# Fitting an antibody to a charged helix and its neighbouring loops

How can a binder cover hydrophobic side chains while satisfying the charges crowded around them? That is the problem at this site on a Bacteroidota ribosomal subunit interface protein, where acidic, basic and nonpolar residues sit side by side.

Target sequence: MEKFNLNIKYNKQNLALEVKEYLHHSHQRCKIEVFQDEKLLVSFNPDDHETLSVCQNPAQLDNKLVHLIADKIEEKIDLLG

Starting antibody Fv: VH: EVQLVQSGPELKKPGASVKVSCKASGYTSTNYKMNWVRQAPGQGLEWMGWIRTGIGWITYADDFKGRFVFSLDTSVSTAYLQISSLKAEDTAVYYCERKGLRDNWGQGTLVTVSS VL: DIQVTQSPSSLSASVGDRVTITCITSTDVGDFLNWYQQKPGKVPKLLISGASSLQPGVPSRFSGSGSGTDFTLTISSLQPEDVATYYCLQVEDQIRTFGQGTKVEIK

Predicted complex (target, then binder):
Amino acid sequence: MEKFNLNIKYNKQNLALEVKEYLHHSHQRCKIEVFQDEKLLVSFNPDDHETLSVCQNPAQLDNKLVHLIADKIEEKIDLLG
Amino acid sequence: EVQLVQSGPELKKPGASVKVSCKASGYTSTNYKMNWVRQAPGQGLEWMGWIRTGIGWITYADDFKGRFVFSLDTSVSTAYLQISSLKAEDTAVYYCERKGLRDNWGQGTLVTVSS
Amino acid sequence: DIQVTQSPSSLSASVGDRVTITCITSTDVGDFLNWYQQKPGKVPKLLISGASSLQPGVPSRFSGSGSGTDFTLTISSLQPEDVATYYCLQVEDQIRTFGQGTKVEIK
Repeated sequence: MEKFNLNIKYNKQNLALEVKEYLHHSHQRCKIEVFQDEKLLVSFNPDDHETLSVCQNPAQLDNKLVHLIADKIEEKIDLLG
Repeated sequence: EVQLVQSGPELKKPGASVKVSCKASGYTSTNYKMNWVRQAPGQGLEWMGWIRTGIGWITYADDFKGRFVFSLDTSVSTAYLQISSLKAEDTAVYYCERKGLRDNWGQGTLVTVSS
Repeated sequence: DIQVTQSPSSLSASVGDRVTITCITSTDVGDFLNWYQQKPGKVPKLLISGASSLQPGVPSRFSGSGSGTDFTLTISSLQPEDVATYYCLQVEDQIRTFGQGTKVEIK
């Protein structure tokens, strides 16, 4: 499991988020999970086009924020196979 | 693996328009993201902006607000850059680029604008 | 927009030399800075993401360091195939900004 932090500026707020990337995933856990204050906000899996697709969105984040988070994660990690 | 194939070179007169295409092989429609990058002859790279499908989110760098328009036709997995009212200073190679979990570049499209 | 100042604009070095290229950003970008290589007549290629993470297939003589506003690309032992222009790109902001480029040549 790899971890790193993100700071996201959205709607004039600074969101301090923690990203957890799992080397191995299960059917019940998505490969990438995003937390704020230890609460799961949104999770992602890689898709067939080597980008992140939403797996779960329990915090019901709006699509623009979800895409901004995914973009920042994609700038940090590569799918190496 | 996604591959990006761009349309061929264009020779245009000032005042004309051009539409550059960038076809993404193996792509389906819902999470398409595409950046556009310009490189004038002998000059450096300029980030122009990006388009993301599904939500219609388009961002232009300040120098590219106006005559530059990004669009997407998801039925053929093709992004477009349209430049209107062409000027001599628009002469450049235009790249499409996609940074997802891997970085992919189109081969570039030379647009030449001369009288 | 975040300004990115890259230096030097060009350099000439001998095979085996250590080469250092710097980028300075006008605001703190954390480690959201990428390095690209563009060989003559070729499309750009990503070398380093996240300030310091080497891309697959990139020789280990390339390294990146820095965070915040000051970033460095280092080639520990310059090789003939490293003749290229190198660019940094900040990716912290939605509007990305390239440095001006550093042209590296062999003496």

All structures and binding effects here are model predictions, not experimental findings. Numbering runs sequentially along each chain. Binder residues are marked heavy or light, and the rest are the target's. Each step is compared with the working design, the best so far.

## Around the end of the helix

Q: If heavy p.Lys99Val, light p.Gly50Tyr and light p.Gln55Lys are adopted, are they worth keeping?

A: No, predicted binding declines sharply. Heavy Lys99 in CDR-H3 hydrogen-bonds to the Glu74 backbone, light Gln55 hydrogen-bonds to Asp78, and light Gly50 grazes Glu75. Valine cannot make lysine's bond, and tyrosine may crowd the helix, but the variant has no reliable pose and no single change can be blamed.

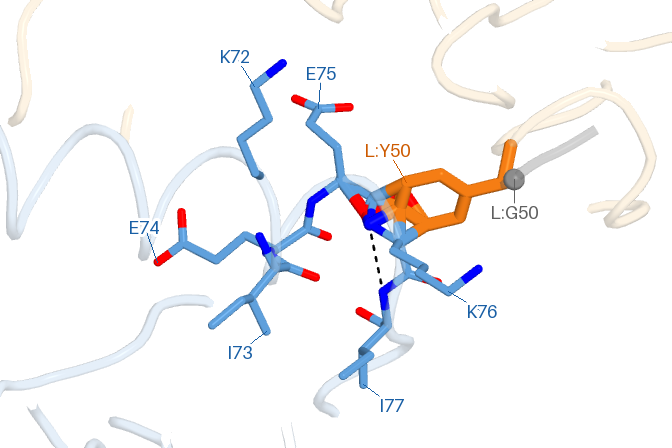
Light p.Gly50Tyr near target residues Lys72 to Ile77, with the old side chain gray, the new one orange and the target blue. Throughout, dashed lines are the polar contacts of just the one model drawn; the text goes by what most predictions agree on, which may be fewer bonds.

Q: For binding, is heavy p.Arg98Gly an upgrade or a downgrade?

A: A predicted downgrade. The CDR-H3 arginine hydrogen-bonds to the His49 backbone, whereas glycine makes no lasting contact. The binder shifts, gaining CDR-H1 bonds but losing heavy Leu101's hold on Pro46 and Glu50. Arginine probably helps position the loop.

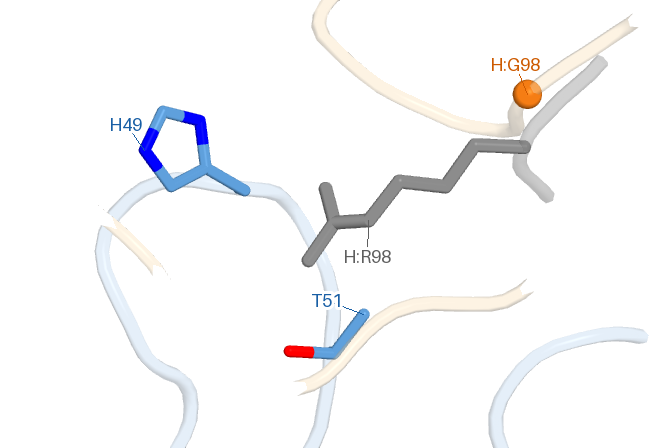
Heavy p.Arg98Gly with target His49 and Thr51.

Q: Do heavy p.Ile55Arg, light p.Phe32Tyr and light p.Gly50Tyr damage binding?

A: They do; modelled binding suffers badly. Heavy Ile55 originally rests against Asn63 and His67, and light Phe32 against Leu6, Lys72 and Lys76. Again no trustworthy pose emerges. Tyrosine at light 50 is shared with the first step, making it a suspect, though it is never tested alone.

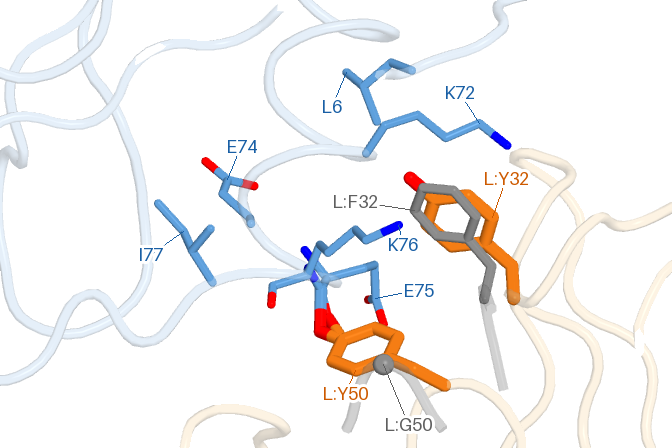
Light p.Phe32Tyr and p.Gly50Tyr with target Leu6, Lys72, Glu75 and Lys76.

## The CDR1 loops and the centre

Q: Would the binder bind better or worse after heavy p.Tyr32Asn?

A: Neither, it is expected to be similar. This CDR-H1 tyrosine has no stable target contact, and asparagine only brushes His49 and Thr51, so little is exchanged. The working design stays.

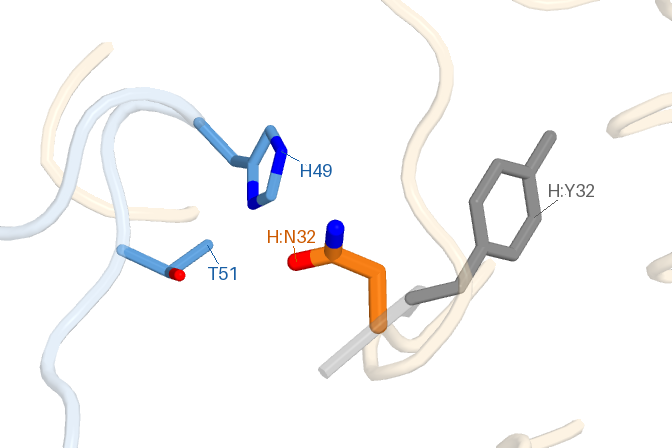
Heavy p.Tyr32Asn with target His49 and Thr51.

Q: If light p.Phe32Ser is adopted, is it worth keeping?

A: No, predicted binding drops steeply, and the model cannot place the binder confidently. The CDR-L1 ring lies against Leu6, Lys72 and Lys76. Lysines have long hydrocarbon stems that suit an aromatic face, and serine is probably too small to cover them.

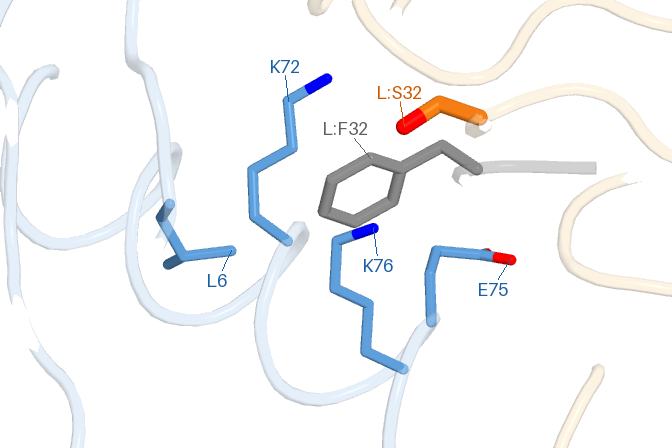
Light p.Phe32Ser with target Leu6, Lys72, Glu75 and Lys76.

Q: Is heavy p.Gly100Arg an upgrade or a downgrade?

A: A downgrade in the model. Glycine only skims Glu50 and Glu74, while arginine forms a salt bridge with Glu50. However, the pose moves, and both neighbours lose hydrogen bonds: heavy Lys99 to Glu74 and heavy Leu101 to Glu50. The added bulk apparently costs more than the charge pair earns.

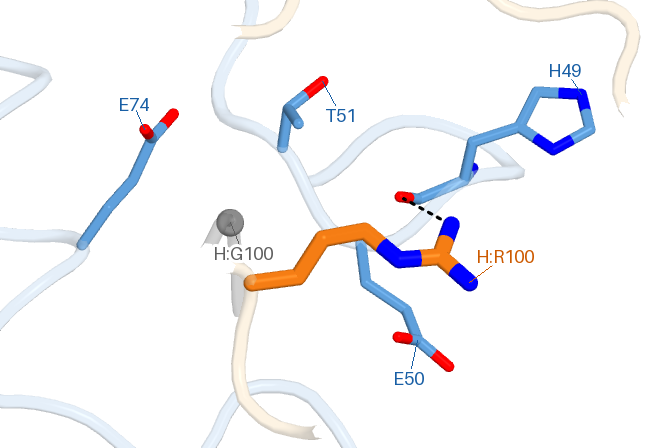
Heavy p.Gly100Arg with target His49, Glu50, Thr51 and Glu74.

Q: Does heavy p.Gly26Met damage binding?

A: It doesn't; predicted binding improves, and methionine enters the working design. Both residues sit at the CDR-H1 edge and only graze His49, so the contacts do not explain the gain.

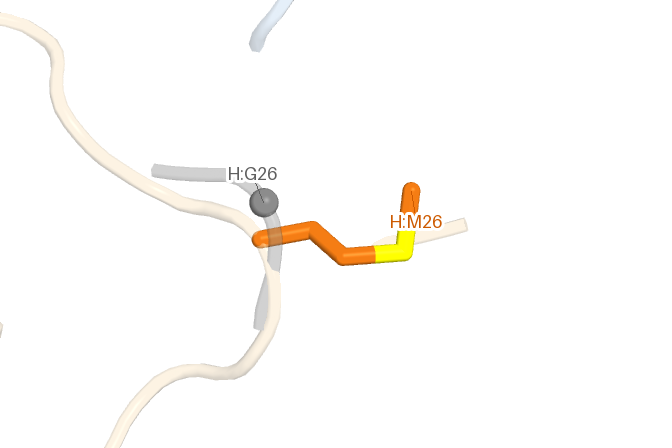
Heavy p.Gly26Met, with no target residue close enough to be drawn.

## The heavy chain along the helix

Q: Would binding be better or worse after heavy p.Thr28Gly, p.Ile55Phe and p.Gly100Tyr?

A: Worse, the model suggests. In CDR-H2, phenylalanine trades isoleucine's contacts with Asn63 and Lys64 for Val54, Val66 and Ala70, retaining His67. Heavy Gly28 gives up a faint His49 contact, and heavy Tyr100 gains little. The binder shifts, breaking heavy Arg52's salt bridge to Asp71 and heavy Lys99's bond to Glu74. Either larger ring might be displacing it.

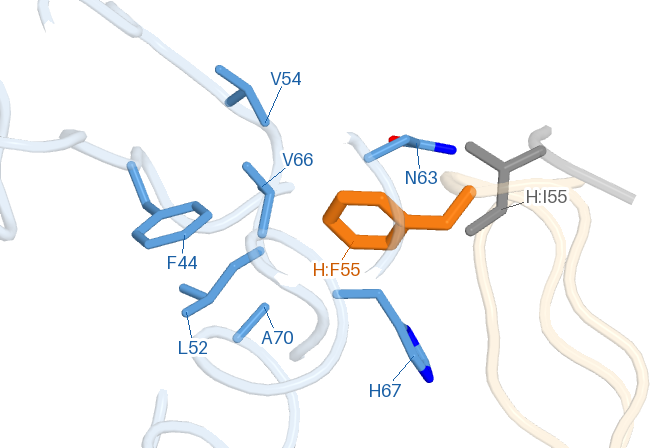
Heavy p.Ile55Phe, with the old binder laid onto the new pose, near target Val54, Asn63, Val66, His67 and Ala70.

Q: If heavy p.Tyr32Asn and p.Arg52Asp are adopted, are they worth keeping?

A: Yes, computed binding improves, and both join the working design. Heavy Asn32 just reaches Thr51. Heavy Asp52 keeps arginine's hydrogen bond and packing with His67 but loses the Asp71 salt bridge. Light Arg96 now pairs with Asp71, while heavy Lys33 loses its bridges to Asp71 and Glu74.

Asparagine alone made little difference earlier, which points toward the aspartate, although the background has since changed. It may relieve crowding among the binder's positive charges.

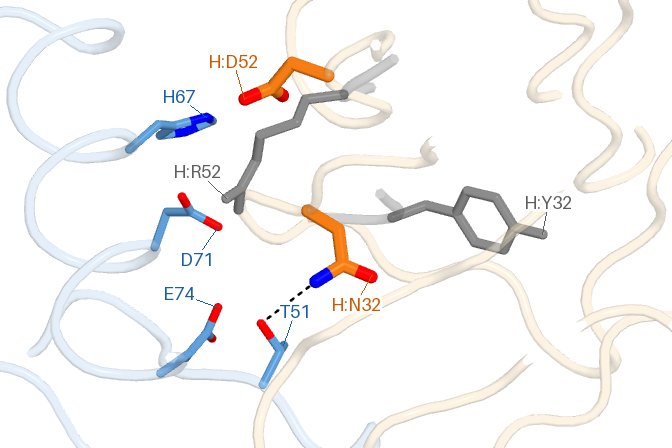
Heavy p.Arg52Asp and p.Tyr32Asn with target Thr51, His67, Asp71 and Glu74.

## The flanks of the interface

Q: In this new background, is light p.Phe32Ser an upgrade or a downgrade?

A: A predicted downgrade, though milder than before. Phenylalanine covers Leu6, Lys72, Glu75 and Lys76, whereas serine scarcely reaches the two lysines. Light Asp31 also stops packing against Lys76, suggesting that the ring supports its neighbour.

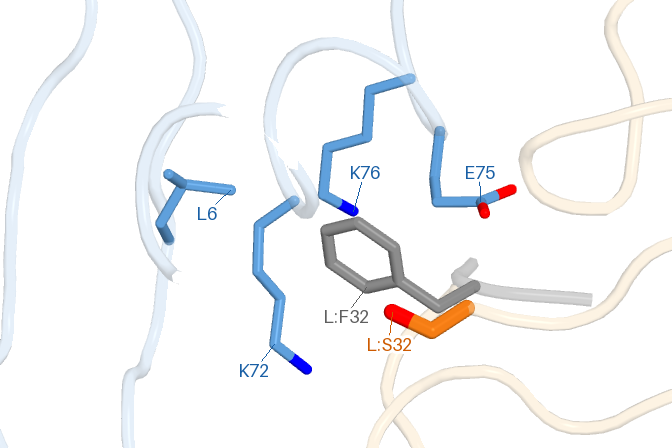
Light p.Phe32Ser with target Leu6, Lys72, Glu75 and Lys76.

Q: Does light p.Pro56Gln damage binding?

A: It doesn't; modelled binding is stable. At the CDR-L2 rim, a glancing contact with Asp78 gives way to one with Leu80. Neither seems to matter much, and the working design keeps proline.

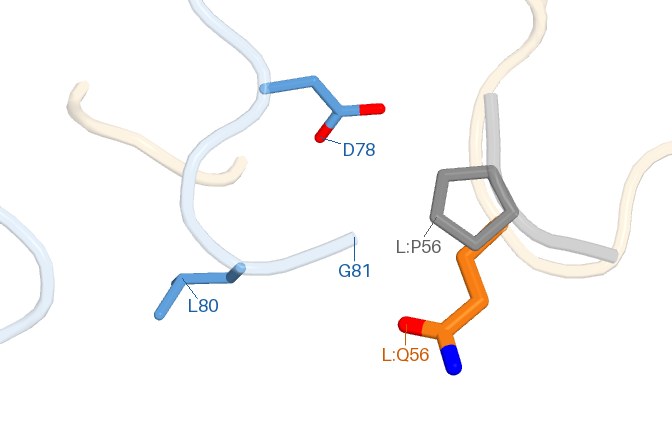
Light p.Pro56Gln with target Asp78, Leu80 and Gly81.

Q: Would binding be better or worse after heavy p.Trp57Gln and light p.Gln94Asp?

A: It is predicted to be worse. Heavy Trp57 covers Lys64 and Leu68, and light Gln94 in CDR-L3 also meets Leu68. The replacements leave only a faint Lys64 contact, and heavy Asp52 now sits close to the like-charged Asp71. Uncovering Leu68 is a plausible cost, but both changes contribute to that uncovering.

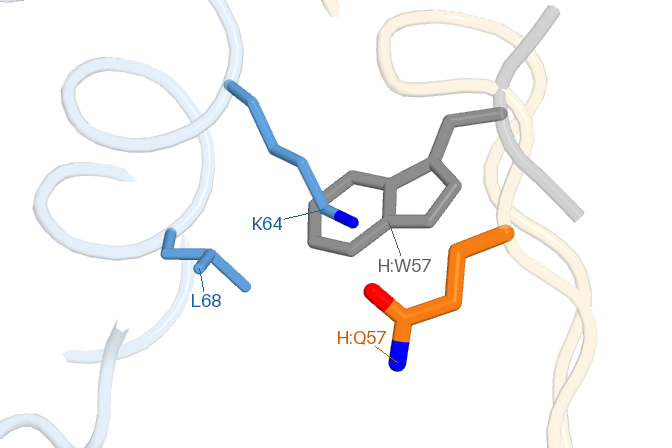
Heavy p.Trp57Gln with target Lys64 and Leu68.

## The hydrophobic patch and the light-chain contacts

Q: If heavy p.Asn31Thr, heavy p.Leu101Phe and light p.Val91Pro are adopted, are they worth keeping?

A: Yes, predicted binding improves, and all three enter the working design. Heavy Thr31 retains the His67 contact and adds a hydrogen bond to the Leu52 backbone. Heavy Phe101 keeps leucine's backbone bond to Glu50 and its packing on Leu52, Ile77 and Leu79, leaving Pro46 but reaching Asp78 and Leu80. Light Pro91 largely withdraws from Glu75, and heavy Lys33 takes over Asp71 from light Arg96.

A broader ring should suit this nonpolar patch, but the credit belongs to the group.

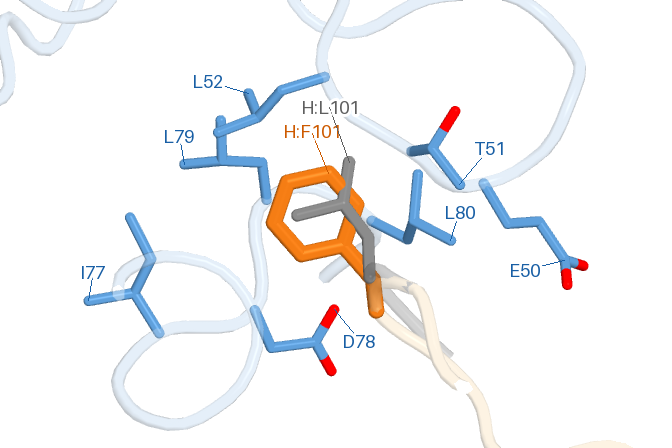
Heavy p.Leu101Phe with target Glu50, Leu52, Ile77, Leu79 and Leu80.

Q: Is light p.Phe32Tyr an upgrade or a downgrade?

A: Neither; the model calls it a sideways move, and phenylalanine stays. Tyrosine still covers Lys72, Glu75 and Lys76, exchanging the Leu6 contact for a hydrogen bond to the Lys72 backbone. Given the serine results, the ring appears to be what counts.

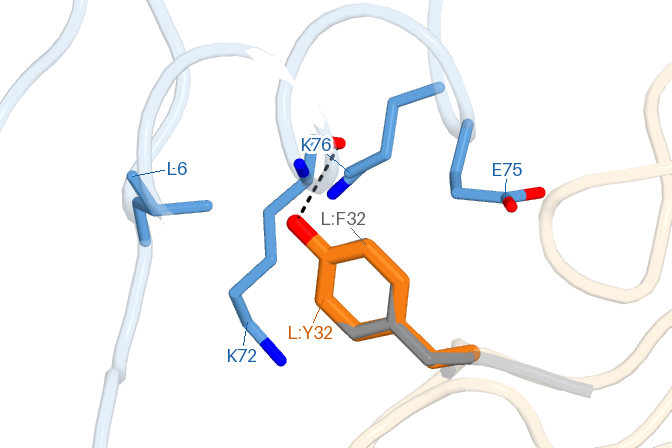
Light p.Phe32Tyr with target Leu6, Lys72, Glu75 and Lys76.

Q: Do heavy p.Phe101Leu, light p.Asp31Ser and light p.Pro91Val damage binding?

A: They do; predicted binding suffers. Heavy Leu101 regains Pro46 but loses Asp78, Leu79 and Leu80, and heavy Arg102's salt bridge to Asp78 disappears. Light Ser31 offers Lys76 a hydrogen bond in place of a salt bridge, while light Val91 restores packing on Glu75. Reduced coverage and the lost charge pairs could each contribute.

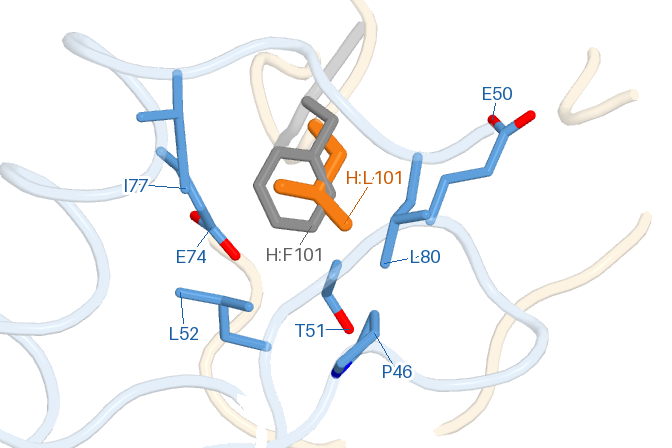
Heavy p.Phe101Leu with target Pro46, Glu50, Leu52, Ile77 and Leu80.

## The whole interface

The best design carries heavy p.Gly26Met, p.Asn31Thr, p.Tyr32Asn, p.Arg52Asp and p.Leu101Phe, plus light p.Val91Pro. It is predicted to bind far better than the start, with a confidently modelled interface.

Final sequence: VH: EVQLVQSGPELKKPGASVKVSCKASMYTSTTNKMNWVRQAPGQGLEWMGWIDTGIGWITYADDFKGRFVFSLDTSVSTAYLQISSLKAEDTAVYYCERKGFRDNWGQGTLVTVSS VL: DIQVTQSPSSLSASVGDRVTITCITSTDVGDFLNWYQQKPGKVPKLLISGASSLQPGVPSRFSGSGSGTDFTLTISSLQPEDVATYYCLQPEDQIRTFGQGTKVEIK

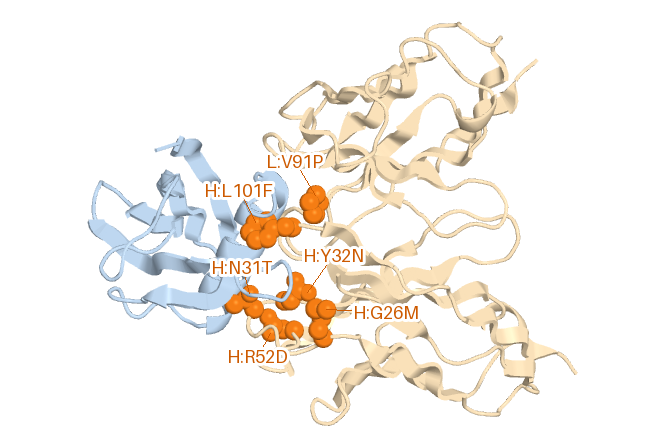
The final complex, with the target pale blue, the binder pale orange and side chains that differ from the start shown as orange spheres.

The predictions favor an aromatic ring at light 32 over Lys72 and Lys76, and arginine at heavy 98 to reach the His49 backbone. Heavy 100 does best as glycine, and methionine helps at heavy 26 for unclear reasons.

Grouped changes give less certain support to phenylalanine at heavy 101 over Leu52, Ile77, Leu79 and Leu80, and to heavy Ile55, heavy Trp57 and light Gln94 along the helix from Asn63 to Leu68. The favored polar arrangement pairs heavy Thr31 with the Leu52 backbone, heavy Asp52 with His67, heavy Lys99 with the Glu74 backbone, and light Asp31 with Lys76.

The predictions argue against shrinking light 32, uncovering Leu68, and adding bulk at heavy 100 or, tentatively, light 50. They favor a new salt bridge only if the surrounding packing and backbone hydrogen bonds survive it.